Side-chain replacements in a minibinder against a bacterial protein

The target was the bacterial putative sigma 54 modulation protein/ribosomal protein S30EA.

Target sequence: MIVQIRSKDITLRDEKKAHIEQGIEKFKKFSLDITRVNCMLSTEKGGVLVEFEIHVAHTAPIIISEHHQDLDAAIDIGVDRANKALRRLHDKGTDHKGSSIKELEPIDA

Starting binder sequence: SSVRYRRRGDVLIFYVTVVDLEGRTYDFRVEFDMRSGEVRVRVLKGRERIRKLRVRARRESRTRVRLEIDILFKDGEDSLTIFFTRIHN

Predicted structure:
Amino acid sequence: MIVQIRSKDITLRDEKKAHIEQGIEKFKKFSLDITRVNCMLSTEKGGVLVEFEIHVAHTAPIIISEHHQDLDAAIDIGVDRANKALRRLHDKGTDHKGSSIKELEPIDA
Amino acid sequence: SSVRYRRRGDVLIFYVTVVDLEGRTYDFRVEFDMRSGEVRVRVLKGRERIRKLRVRARRESRTRVRLEIDILFKDGEDSLTIFFTRIHN
Repeated sequence: MIVQIRSKDITLRDEKKAHIEQGIEKFKKFSLDITRVNCMLSTEKGGVLVEFEIHVAHTAPIIISEHHQDLDAAIDIGVDRANKALRRLHDKGTDHKGSSIKELEPIDA
Repeated sequence: SSVRYRRRGDVLIFYVTVVDLEGRTYDFRVEFDMRSGEVRVRVLKGRERIRKLRVRARRESRTRVRLEIDILFKDGEDSLTIFFTRIHN
């Protein structure tokens, strides 16, 4: 799983990055084959925008956008909504963990 | 963004491509010695656009390595952190 945290006009210190990462770790509890999670943070008038883009093998990406005056609230609400979406995906069908081992490609050069 | 690696004994060699918000690419070569914990970093592309770079790696289990790349771009307030957490034996 690759996690990318991207910010624009917001300074993220290690503690906040760890908070976001801890939220993303909770996505693993659904035993889905999550290959990538992108998190983007930016300032907006009236607060911050936090967006999660969750890539699960063999499914369309899950996109969660949350706007809030408080950064921590935006993250926590966004994580909760993502968990609900992942739970619905898990409950709907076949386990997509892809046998849960994904090898990186060899170096081309 | 992409991450590719090869393993030479206890050394992992990562080739990382990162794309910023403007669509520009950056290429990194990261050597991680899993025995000593030492990390060596070389910027192959985009060094002139980077203000600050921090790379950390650690082995979390027999099958997992955490690679963290923190980039502060010269264009001001954009930053990017990448975590990678899986290897195979």

All structures and effects on binding described here were computed, and none was measured.

1. The first round made the replacements R4F/R6A in the binder's first strand, where neither arginine had a lasting contact with the target. The variant came out about level in the prediction, and the starting design was kept. The new side chains did not engage the target either, which probably explained the indifference, and a new salt bridge from binder R56 to target D14 brought no evident benefit.

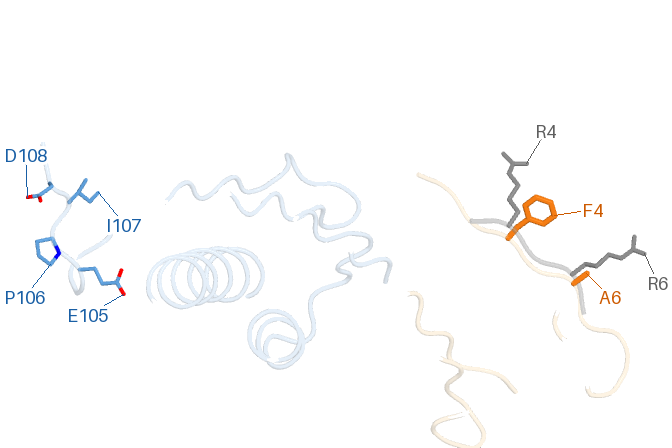
Binder replacements R4F/R6A with target E105, P106, I107 and D108, showing old side chains in gray, new ones in orange and target residues in blue. Only one of the repeated predictions is pictured each time, with dashes for its possible hydrogen bonds; the text goes by what most predictions agree on, which may be fewer bonds.

2. R54E/R86F changed binder R54, which formed a salt bridge with target D14 but lay near the like charge of target K17, and binder R86, which grazed target M1. Predicted binding was essentially unchanged, and the pair was not kept. Neither new residue held a contact. Losing an attraction and a repulsion together may have cancelled out.

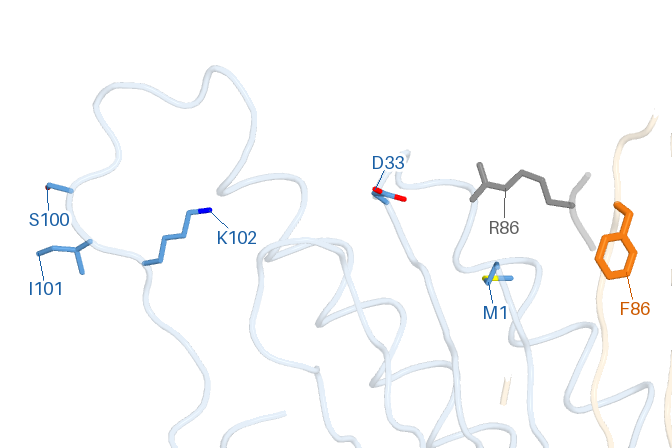
Binder R86F with target M1, D33, S100, I101 and K102.

3. D78N/F83N altered the binder's seventh strand. D78 brushed target S7 and K8, while F83 paired its backbone with target V3 and rested against target V3, I5 and E21. The variant was predicted to bind far worse than the start. It could not be placed reliably on the target; one plausible cause was the exchange of a large nonpolar contact for a small polar side chain.

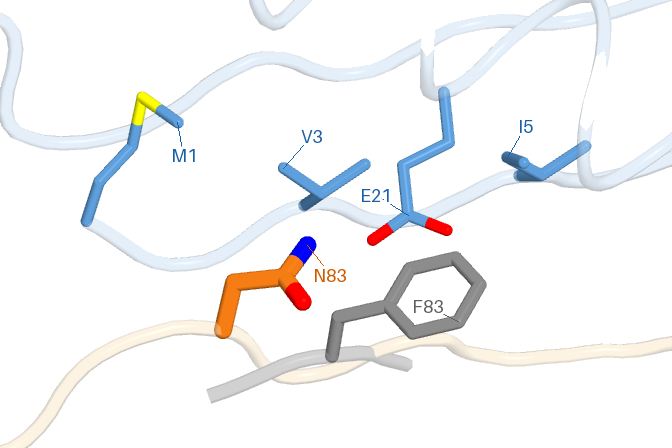
Binder F83N, laid onto the earlier design's pose, with target M1, V3, I5 and E21.

4. E77R/L80P replaced binder E77, which lay against the similarly charged target D9, and L80, which contacted target Q4 and R6. This pair came out far behind the start in the prediction, with no trustworthy arrangement of the complex. Proline lacks a backbone NH and restricts the chain, so it may have distorted the middle of the pairing strand.

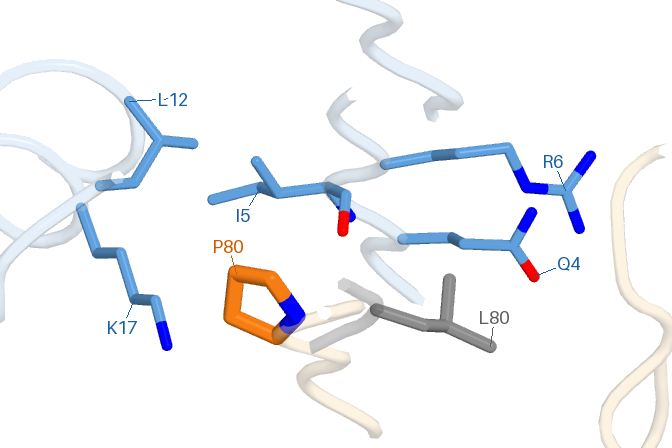
Binder L80P, overlaid on the earlier design's pose, with target Q4, I5, R6, L12 and K17.

5. V19S/R54Y changed binder V19, whose backbone hydrogen-bonded to target R6, and R54, the partner of target D14. The variant was predicted to bind worse than the start, which remained the best design so far. Its position on the target was too uncertain for contacts to explain the result.

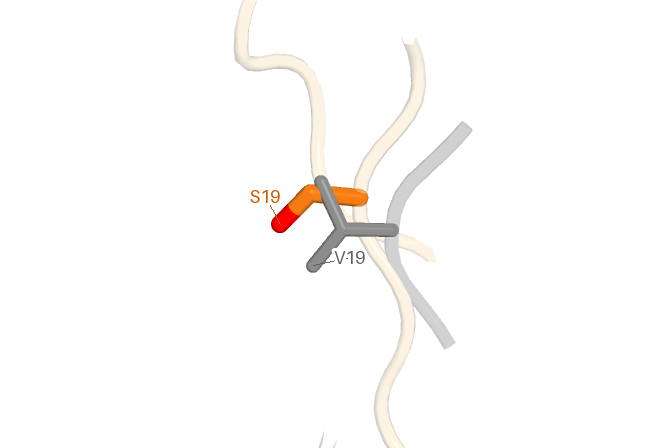
Binder V19S, with no target residue near enough to be drawn.

6. S79N/F84P returned to the binder's seventh strand, where S79 bonded to target S7 through both backbone and side chain, and F84 leaned on target I2. The variant came out far ahead in the prediction and became the best design so far. The binder shifted: N79 hydrogen-bonded to target Q4 and contacted target R6, while P84 covered target M1 and I2. Binder D78 took over the backbone pairing with target S7, suggesting that the strand had slid by one residue into a more favorable register. Neither replacement was tested alone, so the credit belonged to the pair.

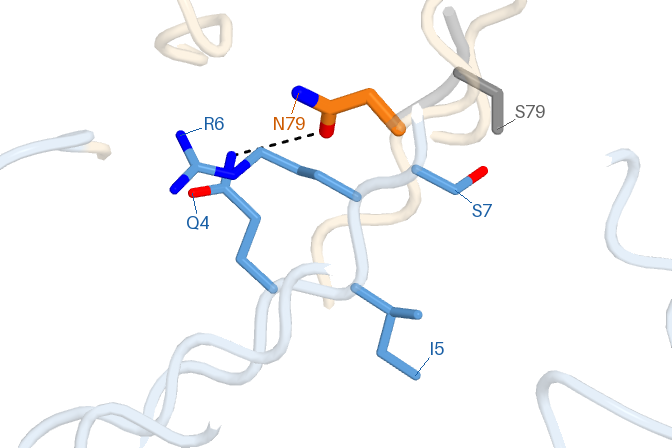
Binder S79N with target Q4, I5, R6 and S7.

7. On this new background, L21E/E77L changed binder L21, a loop residue resting on target R6, and E77, which only skimmed target R6, S7 and K8. Predicted binding was far worse. No dependable complex emerged, though the loss of leucine's nonpolar contact with the long arginine side chain may have contributed.

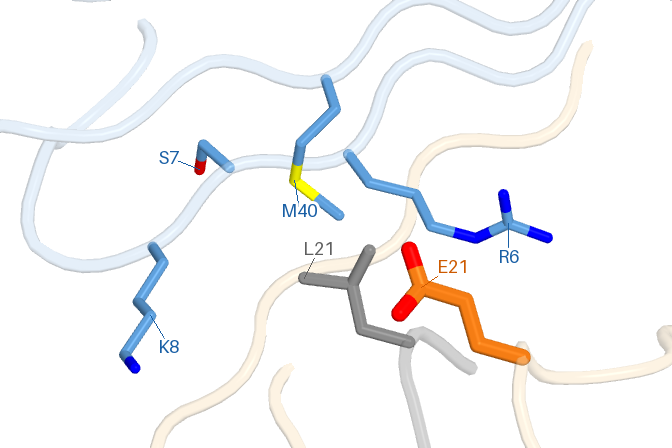
Binder L21E with target R6, S7, K8 and M40.

8. S1F/V19K replaced two binder residues that made backbone hydrogen bonds, S1 to target R36 and V19 to target Q4. The prediction put the variant far behind the best design so far. F1 added contacts with target I2 and Q4, but the binder moved, K19 bonded to target R6 instead, and binder D78 lost its pairing with target S7. The disturbed pairing probably outweighed the added surface.

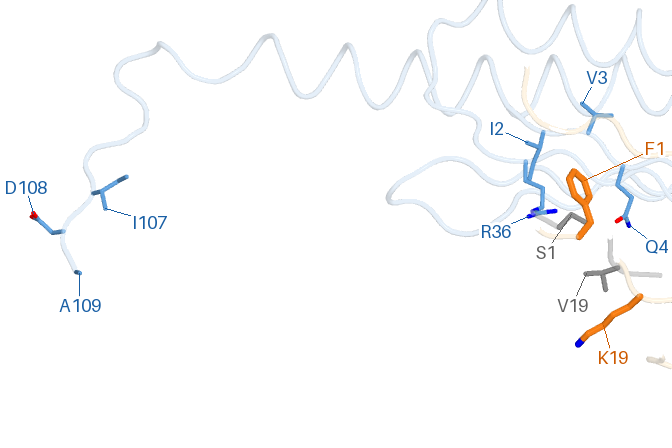
Binder S1F/V19K with target residues including I2, V3, Q4 and R36.

9. V16A/D78Q changed binder V16, which had no regular target contact, and D78, which paired with target S7 and formed a salt bridge with target K17. The variant was predicted to bind better, and both replacements were carried forward. A16 stayed out of contact. Q78 kept the pairing, lay against target L12 and hydrogen-bonded to its backbone. The longer, neutral amide seemed the likelier source of the gain, although it was not isolated.

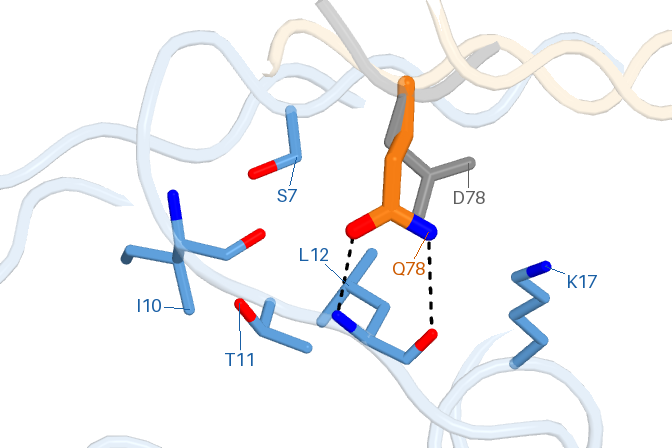
Binder D78Q with target S7, I10, T11, L12 and K17.

10. E77R/L80V replaced binder E77, at the fringe of target S7 and K8, and L80, which by now paired with target I5 and nestled against target I5 and K17. The result came out behind the round 9 design in the prediction. R77 contacted target K8, and V80 kept the backbone bond but lost the side-chain contact with target I5. Valine was probably too short to fill that space.

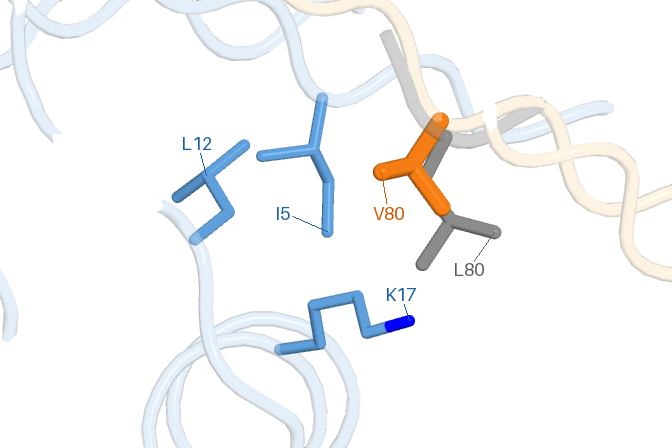
Binder L80V with target I5, L12 and K17.

11. G76Q/I82M changed binder G76, which scarcely reached target K8, and I82, which paired with target V3 and sat against target V3 and E21. The variant was predicted to bind worse. Both positions kept their contacts, which left the loss largely unexplained. Flexible methionine may have fitted less well than branched isoleucine, and binder E68 also came near the like charge of target E21.

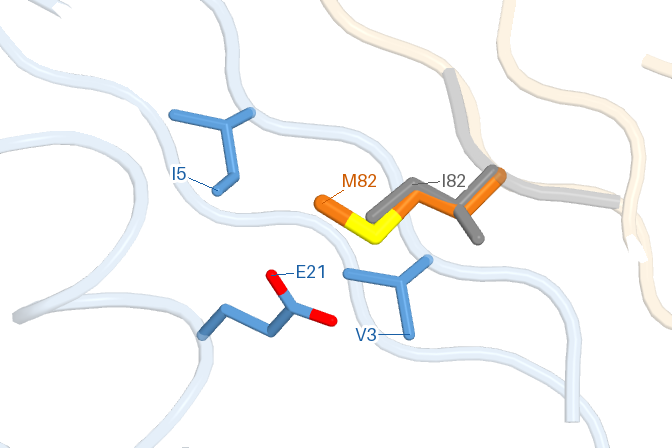
Binder I82M with target V3, I5 and E21.

12. Q78F/I82V altered the binder's contacts with target L12 at position 78 and with target V3 and E21 at position 82. In the prediction it fell far behind the best design so far. Both backbone pairings survived, but those side-chain contacts disappeared. Phenylalanine cannot supply glutamine's hydrogen bond and valine is a carbon shorter than isoleucine, so backbone pairing alone appeared insufficient.

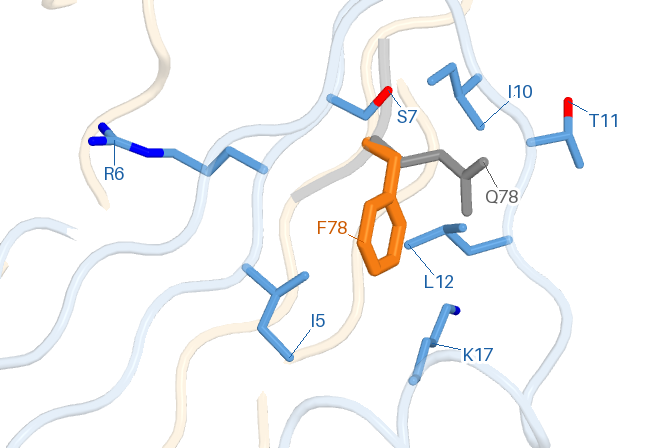
Binder Q78F with target residues including S7, T11, L12 and K17.

13. L21E/R66K replaced binder L21, then touching target R6, K8 and M40, and R66, which formed a salt bridge with target E21. Worse binding was predicted. K66 preserved its bridge and binder E21 gained one with target K8, but the loop left target M40 and binder Q78 no longer rested on target L12. Together with round 7, this suggested that nonpolar bulk served position 21 better than a complementary charge.

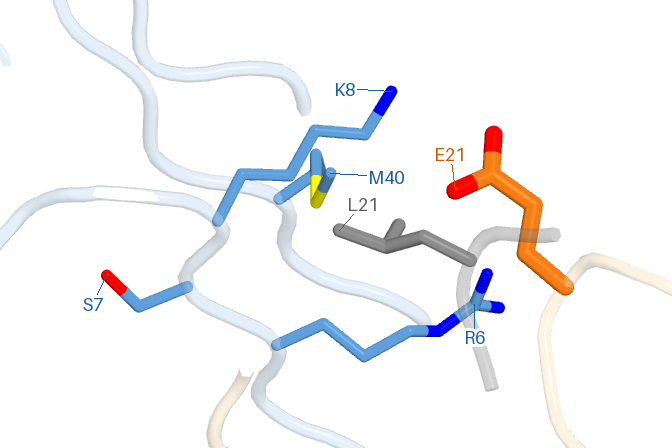
Binder L21E alongside target R6, S7, K8 and M40.

14. R56A/F83D changed binder R56, in marginal contact with target D14, and F83, which in the shifted register lay on target I2. The variant came out far behind in the prediction and could not be positioned with confidence. A charged aspartate would be a poor partner for isoleucine, although the lost arginine may also have mattered.

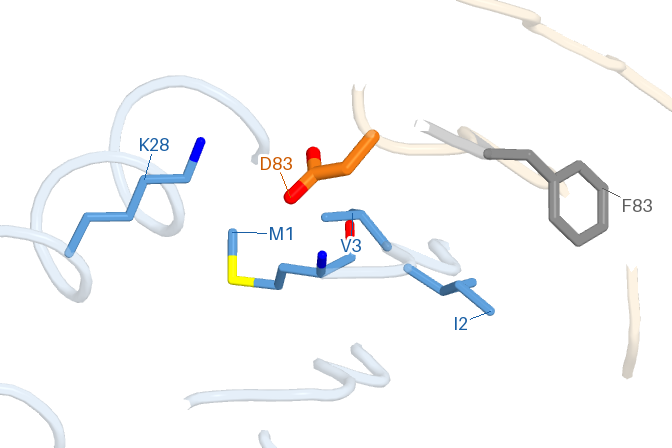
Binder F83D, superimposed on the earlier design's pose, with target M1, I2, V3 and K28.

15. S1H/R66K replaced binder S1, which hydrogen-bonded to target Q4, and R66, the partner of target E21. It was predicted to bind far worse than the best design so far. K66 again kept the salt bridge, and H1 touched target I2, Q4 and R36, but binder positions 1 and 19 both lost their hydrogen bonds to target Q4. As in round 8, a ring at the binder's first position may have crowded this polar site.

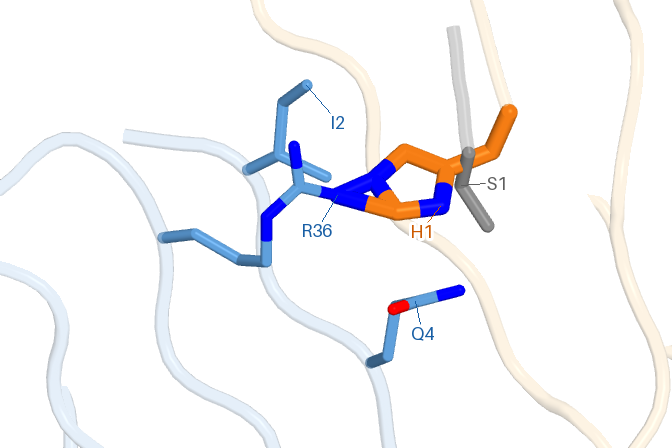
Binder S1H with target I2, Q4 and R36.

16. F83L/P84Y changed binder F83, which contacted target I2, and P84, which covered target M1 and I2. The prediction placed this pair far behind. Y84 still touched target I2, but the binder shifted: L83 paired with target V3, as F83 had at the start, and Q78 lost its pairing with target S7. This apparent return to the original register suggested that proline had helped hold the newer one.

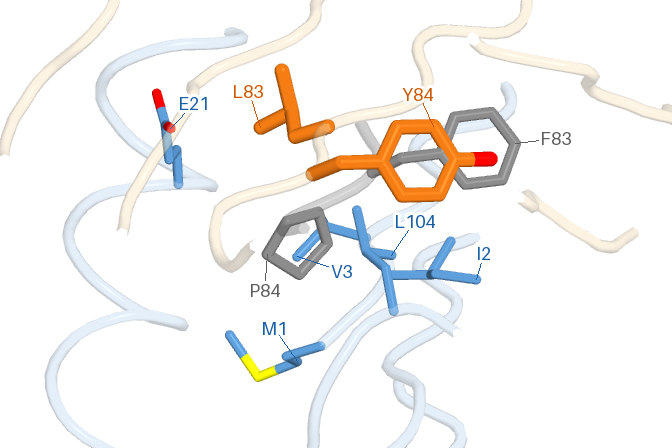
Binder F83L/P84Y, with the old binder laid onto the new pose, and target M1, I2, V3, E21 and L104.

17. E77Y/Q78W replaced binder E77, which lightly touched target S7 and K8, and Q78, which bonded to the backbones of target S7 and L12. Binding was predicted to be far worse. Y77 reached target K8 and M40, and W78 kept its pairing and lay on target S7 and T11, but the links to target L12 were gone. As in round 12, an aromatic ring seemed a poor substitute for the amide.

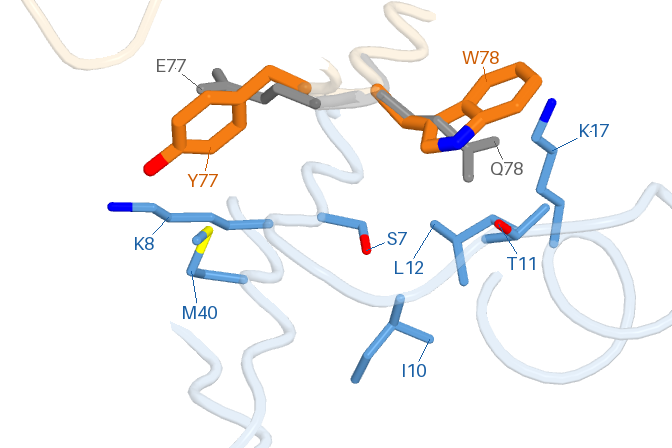
Binder E77Y/Q78W with target residues including S7, K8, T11, L12 and M40.

18. E38R/T85I changed residues in the binder's fourth and seventh strands, neither in sustained contact with the target. The variant came out ahead of the round 9 design in the prediction and became the best design so far. R38 and I85 made no lasting contacts either, so the interface offered no explanation for the gain.

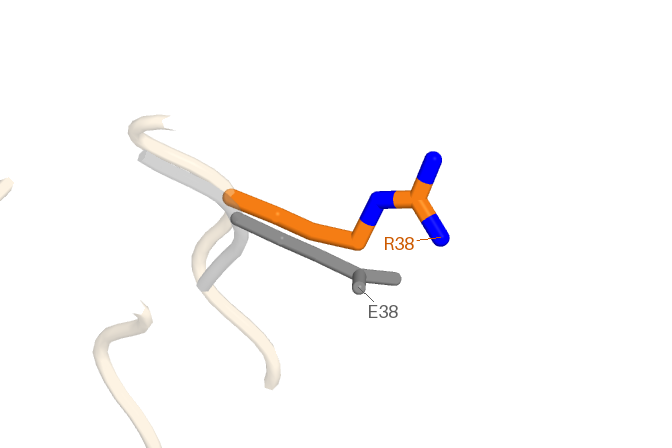
Binder E38R, with no target residue close enough to appear.

19. N79Y/I82V replaced binder N79, which rested on target R6, and I82, which contacted target V3 and E21. The variant was predicted to bind far worse than the round 18 design. Y79 spread over target Q4 and R6, but V82 kept only its backbone bond, binder V19 lost its bond to target Q4, and binder L21 left target K8 and M40. Valine again appeared too short, and tyrosine may have displaced its neighbors.

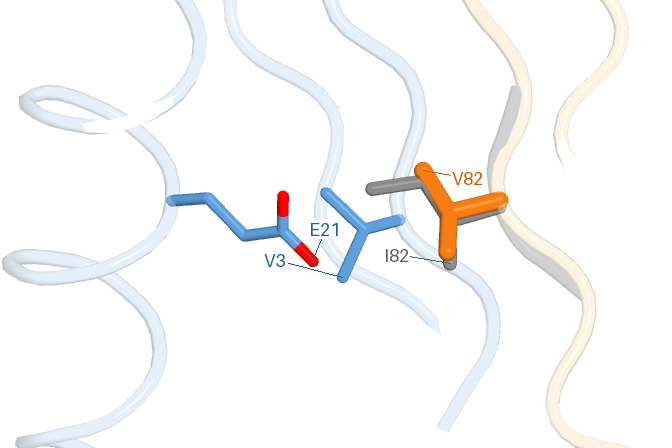
Binder I82V with target V3 and E21.

The best design overall came from round 18 and carried V16A/E38R/D78Q/S79N/F84P/T85I. It was predicted to bind far better than the start, and its interface was modelled with confidence.

Final binder sequence: SSVRYRRRGDVLIFYATVVDLEGRTYDFRVEFDMRSGRVRVRVLKGRERIRKLRVRARRESRTRVRLEIDILFKDGEQNLTIFPIRIHN

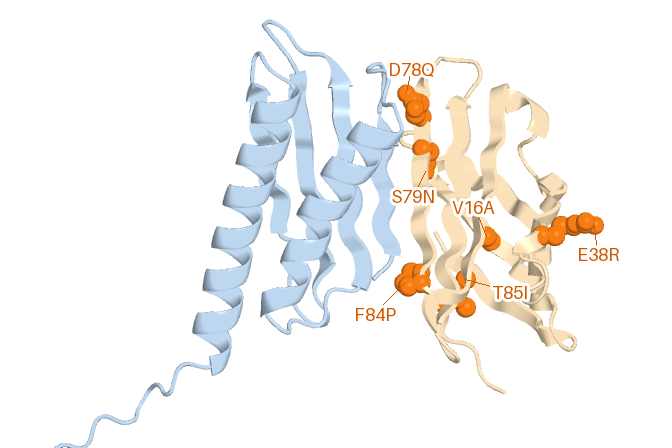
The final complex, with the target in pale blue, the binder in pale orange and side chains that differ from the start as orange spheres.

The predictions favored a binder strand running antiparallel to the target's first strand, with binder positions 78, 80 and 82 paired to target S7, I5 and V3. Each also needed a side chain of suitable reach: glutamine at 78 to bond to the backbone of target L12, leucine at 80 to meet target I5 and K17, and isoleucine at 82 to meet target V3 and E21. Between them, the modest polar side chains of binder N79 and T81 suited target R6 and Q4, while nonpolar binder F83 and P84 together covered target M1 and I2.

Around that strand, the favored design kept a small serine at binder position 1 and the backbone of binder V19 bonded to target Q4, with binder L21 over target R6, K8 and M40. Binder R54, D70 and R66 supplied opposite charges for D14, K17 and E21 on the target's helix.

The predictions disfavored variants with rings at binder positions 1, 78 or 79, glutamate at 21, proline or valine at 80, valine or methionine at 82, small polar residues at 83, or loss of the proline at 84. Because replacements always came in pairs, these preferences remained inferences. Across the rounds, extra contacts from larger side chains did not make up for a disturbed strand register or lost hydrogen bonds.